Scientist: The site on ParE, a plasmid stabilization protein from Nitrosomonas, mixes greasy side chains with positive charges and exposed backbone. How does a minibinder cover the grease while satisfying the polar groups?

The target is: MTEYRYQLSETAAKKLEHEIAYSRKKWGAKHAAQYRRELLAVVRKISQSPTLFAERPEIGPGIRCVRFKGNYIVYQLNENEGGIIVLNFPSVNQSSKI

The starting binder is: MNEAMKRRIRREMERMGLPPSLLPEETAEDMLSAVARVLEERGYRYDEETMRGIRAALRKNVPELSDSFIDRLFNVLRSMG

Folding the sequences together gives this model.
């Protein structure tokens, strides 16, 4: 049985709640719940095979980025406990400023 | 046709333990599109020049993929040739 682990930083957790609240206001509770489920499912997939995605050293050491709809999932490996630490969910337009 | 080649690549990836479902949907689609496009351009040859072309296309169009993933993908593609 494959085990996966992830943690959200305080920044990522706040951004997630902001994205969910925005989605709920814009498209309703059902759409927001689906968005949350899909995003977290992708995070779990990444945590199972986190080195399938390239490091982005221009952002920082050990930082990796994966696309999800209108956001990136920015994360690093959790080398102490396994899995990943999700650092942020920046918007695609906002991320292009990096 | 790119769609038939994408389906074949997907099936072979699944058979060899590298299912495209390991990737987010957007990343998987862009990866399959890039691979299928280069194969079509190169006459469906699986030679090393074509593999170099595929890596270049993936680095340009799907930069989130690691070299280790691309190496595993190449094992799949070589088994198809």

Colleague: All the complexes here are computer models, so every outcome is a prediction, not a measurement. Binder loops initially cover the target's Leu52 and Phe53, while acidic side chains meet its Arg67.

Scientist: Round one is S21A+E64N. Binder Ser21 grazes target Lys45. Glu64 rests on target Phe53, shares a backbone hydrogen bond with Ala54 and forms a salt bridge with Arg67. What happens?

Colleague: The modelled interface deteriorates sharply, leaving no reliable pose. Asparagine cannot form a salt bridge, which may explain it, though Ala21 could contribute.

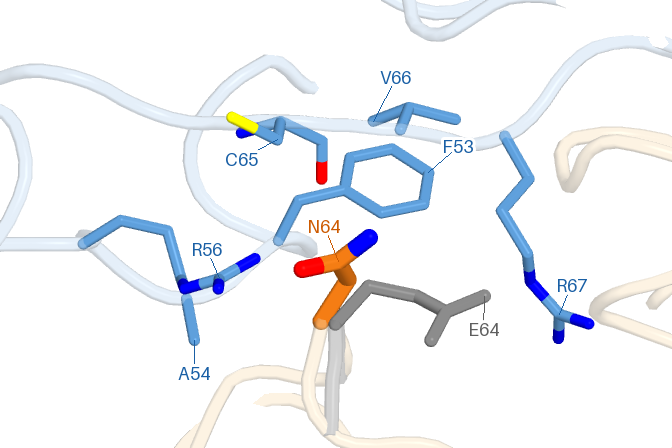
E64N overlaid on the earlier pose near target Phe53, Ala54 and Arg67, with the old side chain gray, the new orange and target residues blue. These views use one predicted model apiece and draw its polar contacts as dashes; the description keeps to bonds found in a majority of the models.

Scientist: What about L23Y+D30L+R72N? Binder Leu23 lies against target Phe53, Asp30 pairs with Arg67, and Arg72 brushes Leu52.

Colleague: It is predicted to bind far more weakly, with no dependable placement. Leucine at 30 removes a countercharge for target Arg67, a plausible cause, but the replacements cannot be separated.

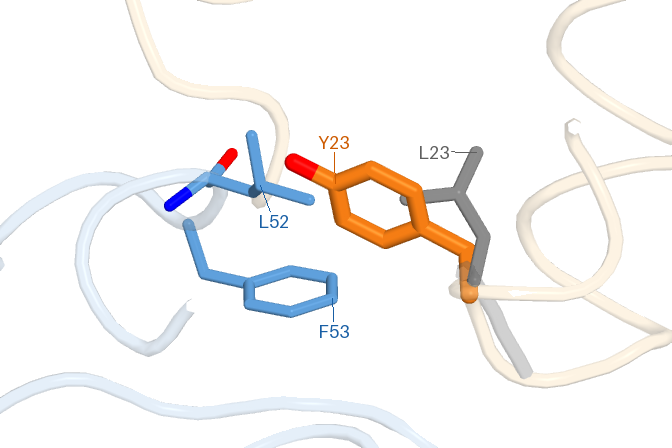
L23Y overlaid on the earlier pose beside target Leu52 and Phe53.

Scientist: And S21L+L22H+L65A? Binder Ser21 skims target Lys45, Leu22 leans on Leu52, and Leu65 lightly touches Leu52 and Ala54.

Colleague: The modelled interaction gets much weaker, and the pose is uncertain. Polar histidine and small alanine probably offer target Leu52 poorer hydrophobic cover.

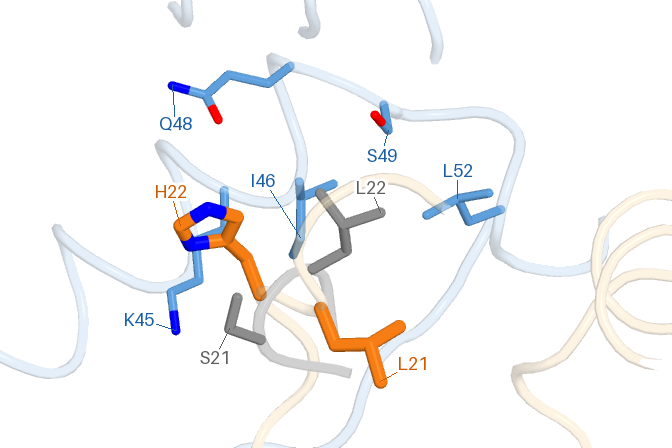
L22H and S21L overlaid on the earlier pose near target Lys45, Gln48 and Leu52.

Scientist: L23D+D30E alters the binder leucine on target Phe53 and the aspartate paired with Arg67.

Colleague: Predicted binding is far weaker, without a settled pose. Burying aspartate against an aromatic ring would cost it its water. Glutamate at 30 keeps the charge, but may reach too far.

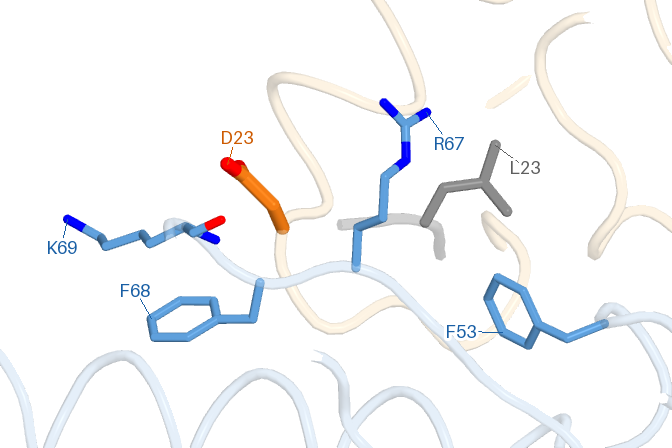
L23D overlaid on the earlier pose near target Phe53 and Arg67.

Scientist: In S21A+V62Y, binder Ser21 has only a glancing contact with target Lys45, as Val62 does with Arg67.

Colleague: The modelled interface deteriorates badly, and no clear arrangement emerges. Those faint contacts don't explain it. Tyrosine's bulk or the missing serine hydroxyl might disturb a loop.

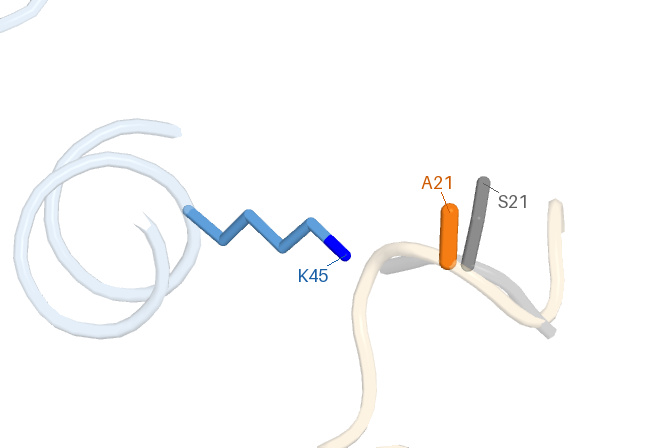
S21A overlaid on the earlier pose beside target Lys45.

Scientist: Round six is D30E+A56E+R72M. Binder Asp30 bridges to target Arg67, Ala56 has no lasting target contact, and Arg72 grazes Leu52.

Colleague: The modelled interaction gets far weaker, with no trustworthy pose. D30E recurs, suggesting that length matters alongside charge at 30, though it never appears alone.

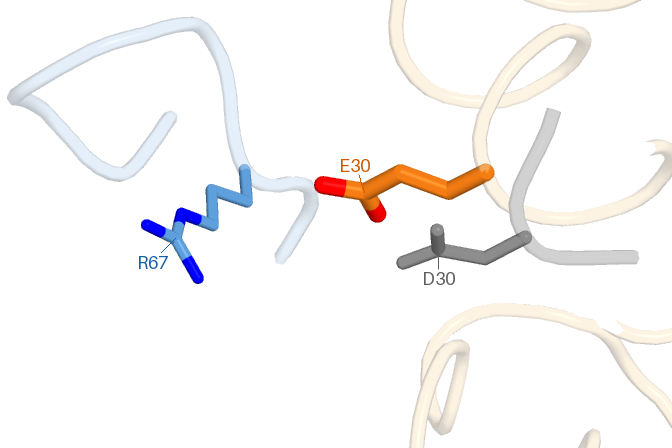
D30E beside target Arg67.

Scientist: How does E26Q+E64R+L65A fare? Binder Glu26 hydrogen-bonds to the backbone of target Lys69, Glu64 meets Phe53, Ala54 and Arg67, and Leu65 skims Leu52 and Ala54.

Colleague: It is predicted to bind much more weakly and cannot be placed reliably. Two acids disappear, and the new arginine would likely repel target Arg67.

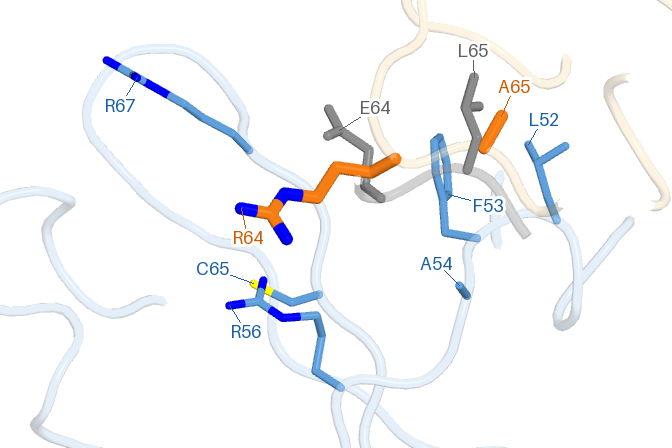
E64R and L65A near target Leu52, Phe53, Ala54 and Arg67.

Scientist: L65F+F69W enlarges two binder side chains. Leu65 brushes target Leu52 and Ala54, and Phe69 sits against Leu52.

Colleague: The modelled interface deteriorates severely, and the pose is unresolved. Larger rings can bury more surface, but here they may crowd target Leu52 or the binder's own core.

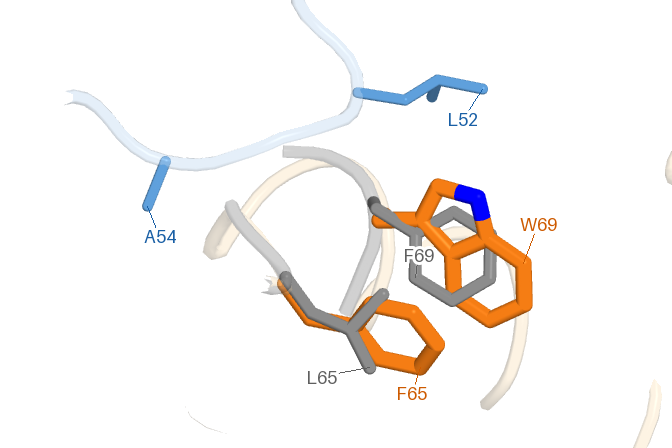
L65F and F69W beside target Leu52 and Ala54.

Scientist: Consider L22E+P24I+E26R. Binder Leu22 covers target Leu52, Pro24 nestles among Val42, Phe53 and Val66, and Glu26 bonds to the Lys69 backbone.

Colleague: Binding is expected to be far weaker, with no convincing pose, so the starting design remains the incumbent. Each replacement is suspect: charge against grease, loss of proline's rigidity, and a positive group near target Lys69.

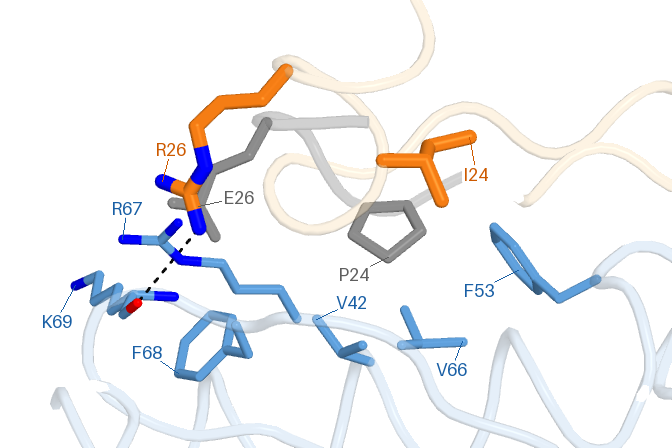
P24I and E26R near target Val42, Phe53, Val66 and Lys69.

Scientist: Round ten is T27I+S68R. Binder Thr27 just reaches target Arg67, and Ser68 just reaches Thr51.

Colleague: The modelled interface improves, making this the incumbent. Ile27 packs against target Val66 and Arg67, while binder Arg68 still only grazes Thr51. Swapping threonine's hydroxyl for hydrocarbon plausibly suits valine and arginine's aliphatic stem, although neither replacement is isolated.

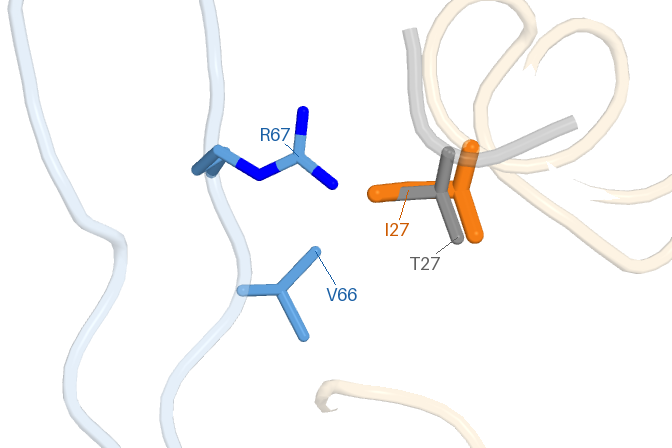
T27I beside target Val66 and Arg67.

Scientist: On that incumbent, what about R7E+E64D? Binder Arg7 has no persistent target contact. Glu64 now lies against target Val66 and Arg67, retaining its salt bridge and its backbone bond with Ala54.

Colleague: It is predicted to bind more tightly, and both replacements carry forward. Asp64 keeps the salt bridge, Arg67 packing and Ala54 bond. It leaves target Val66 but adds a hydrogen bond to the Arg67 backbone, so the shorter acid may fit better. Binder Glu26 loses its bond to target Lys69. Glu7 makes no steady contact, though its charge could help.

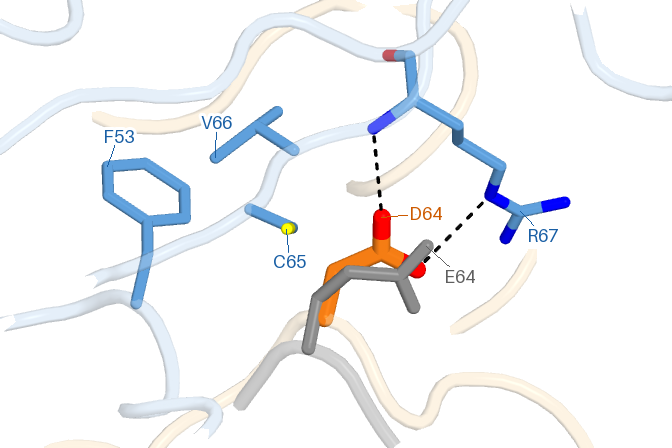
E64D near target Phe53, Val66 and Arg67.

Scientist: Then L22E+D64N? Binder Leu22 rests on target Leu52, and Asp64 engages Ala54 and Arg67.

Colleague: The modelled interaction gets much weaker, with no reliable pose. Asparagine nearly matches aspartate's shape, which points to charge, but glutamate beside target Leu52 could be equally damaging.

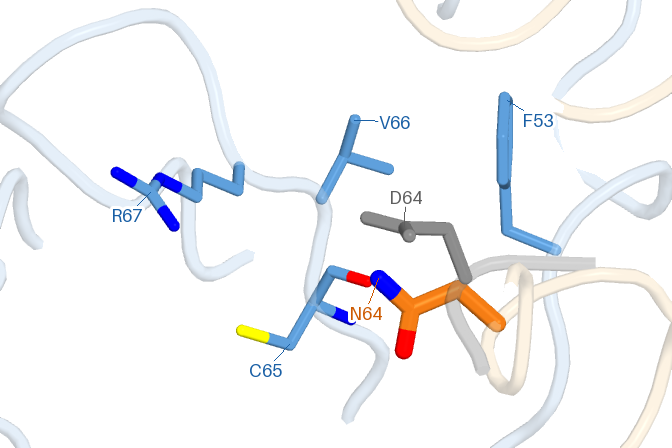
D64N near target Phe53, Val66 and Arg67.

Scientist: Round thirteen is M16H+L23Y+R72M. Binder Met16 makes no steady target contact, Leu23 lies on target Phe53 and bonds through its backbone to Lys45, and Arg72 brushes Leu52.

Colleague: The modelled interaction gets stronger, giving a new incumbent. Tyr23 keeps both contacts, and its ring may suit target Phe53. His16 stays clear, and Met72 only skims target Leu52.

Elsewhere, binder Pro20 takes over from Ser21 in a backbone bond to target Lys45, and Leu22 gains packing on Gln48. Binder Glu26 regains the target Lys69 backbone but loses a salt bridge it had formed with Arg67. Credit cannot be assigned individually. Still, L23Y and R72M both appeared in much weaker predictions, so their companions or the earlier background probably mattered.

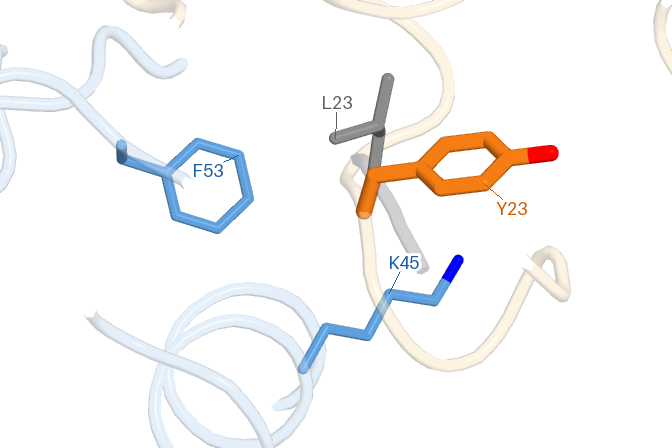
L23Y beside target Lys45 and Phe53.

Scientist: What of E26L+F69V? Binder Glu26 bonds to the target Lys69 backbone, and Phe69 covers Leu52.

Colleague: The modelled interface deteriorates greatly, leaving the placement uncertain. Leucine offers neither charge nor a side-chain hydrogen bond, and valine may be too short to reach target Leu52.

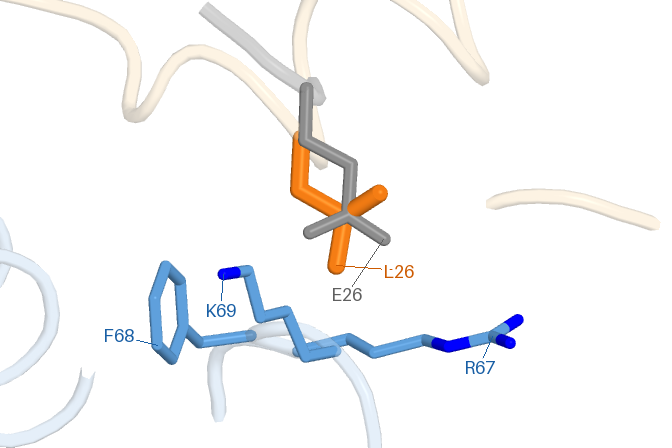
E26L near target Arg67, Phe68 and Lys69.

Scientist: V62M+D64T+L65I reworks one binder loop. Val62 grazes target Arg67, Asp64 holds Ala54 and Arg67, and Leu65 brushes Leu52 and Ala54.

Colleague: Predicted binding is far weaker, with no dependable pose. Threonine cannot supply the salt bridge, and new branching near the backbone at 64 and 65 might distort the loop.

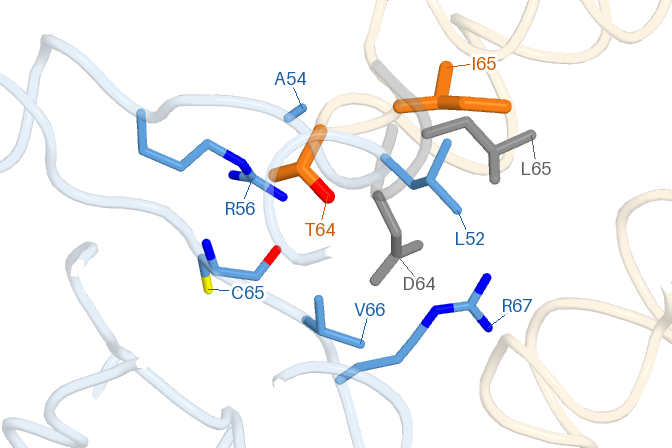
D64T and L65I overlaid on the earlier pose near target Leu52, Ala54 and Arg67.

Scientist: And E26K+D64S+R68N? Binder Glu26 bonds to target Lys69, Asp64 engages Ala54 and Arg67, and Arg68 now hydrogen-bonds to Thr51 and lies along Leu52.

Colleague: It is predicted to bind much more weakly, and no pose is convincing. Removing two acids and adding lysine probably suits this positive patch poorly, while asparagine lacks arginine's reach.

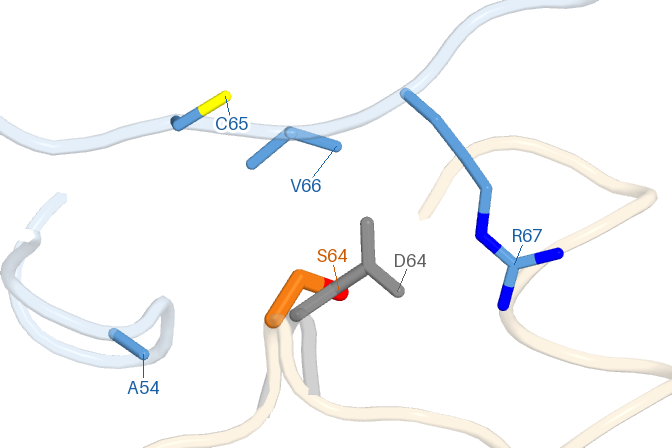
D64S overlaid on the earlier pose near target Ala54, Val66 and Arg67.

Scientist: Which design comes out best overall?

Colleague: The round thirteen incumbent, carrying R7E+M16H+L23Y+T27I+E64D+S68R+R72M. Its interface is modelled with confidence, and it is predicted to bind far more tightly than the start.

Its sequence is: MNEAMKERIRREMERHGLPPSLYPEEIAEDMLSAVARVLEERGYRYDEETMRGIRAALRKNVPDLSDRFIDMLFNVLRSMG

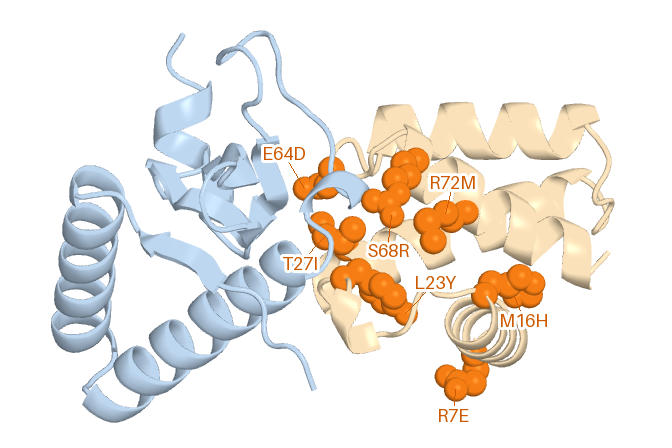
The final complex, with the target pale blue, the binder pale orange and side chains differing from the start as orange spheres.

Scientist: So what does this target want from a binder?

Colleague: The predictions favor short acids at binder positions 30 and 64 for target Arg67, with Glu26 reaching the Lys69 backbone. They favor hydrophobic cover: binder Leu18, Leu22 and Phe69 on target Leu52, Tyr23 on Phe53, Pro24 on Val42 and Phe53, and Ile27 on Val66 and Arg67. Binder Ser66 bonds to the backbone of target Thr51 and Leu52, Arg68 reaches the same pair, and the backbone at binder positions 20 and 23 holds target Lys45.

Because replacements always come in groups, the cautions are inferences. The predictions argue against removing those acids, lengthening binder Asp30, putting charge at 22 or 23, and resizing binder Leu65 or Phe69.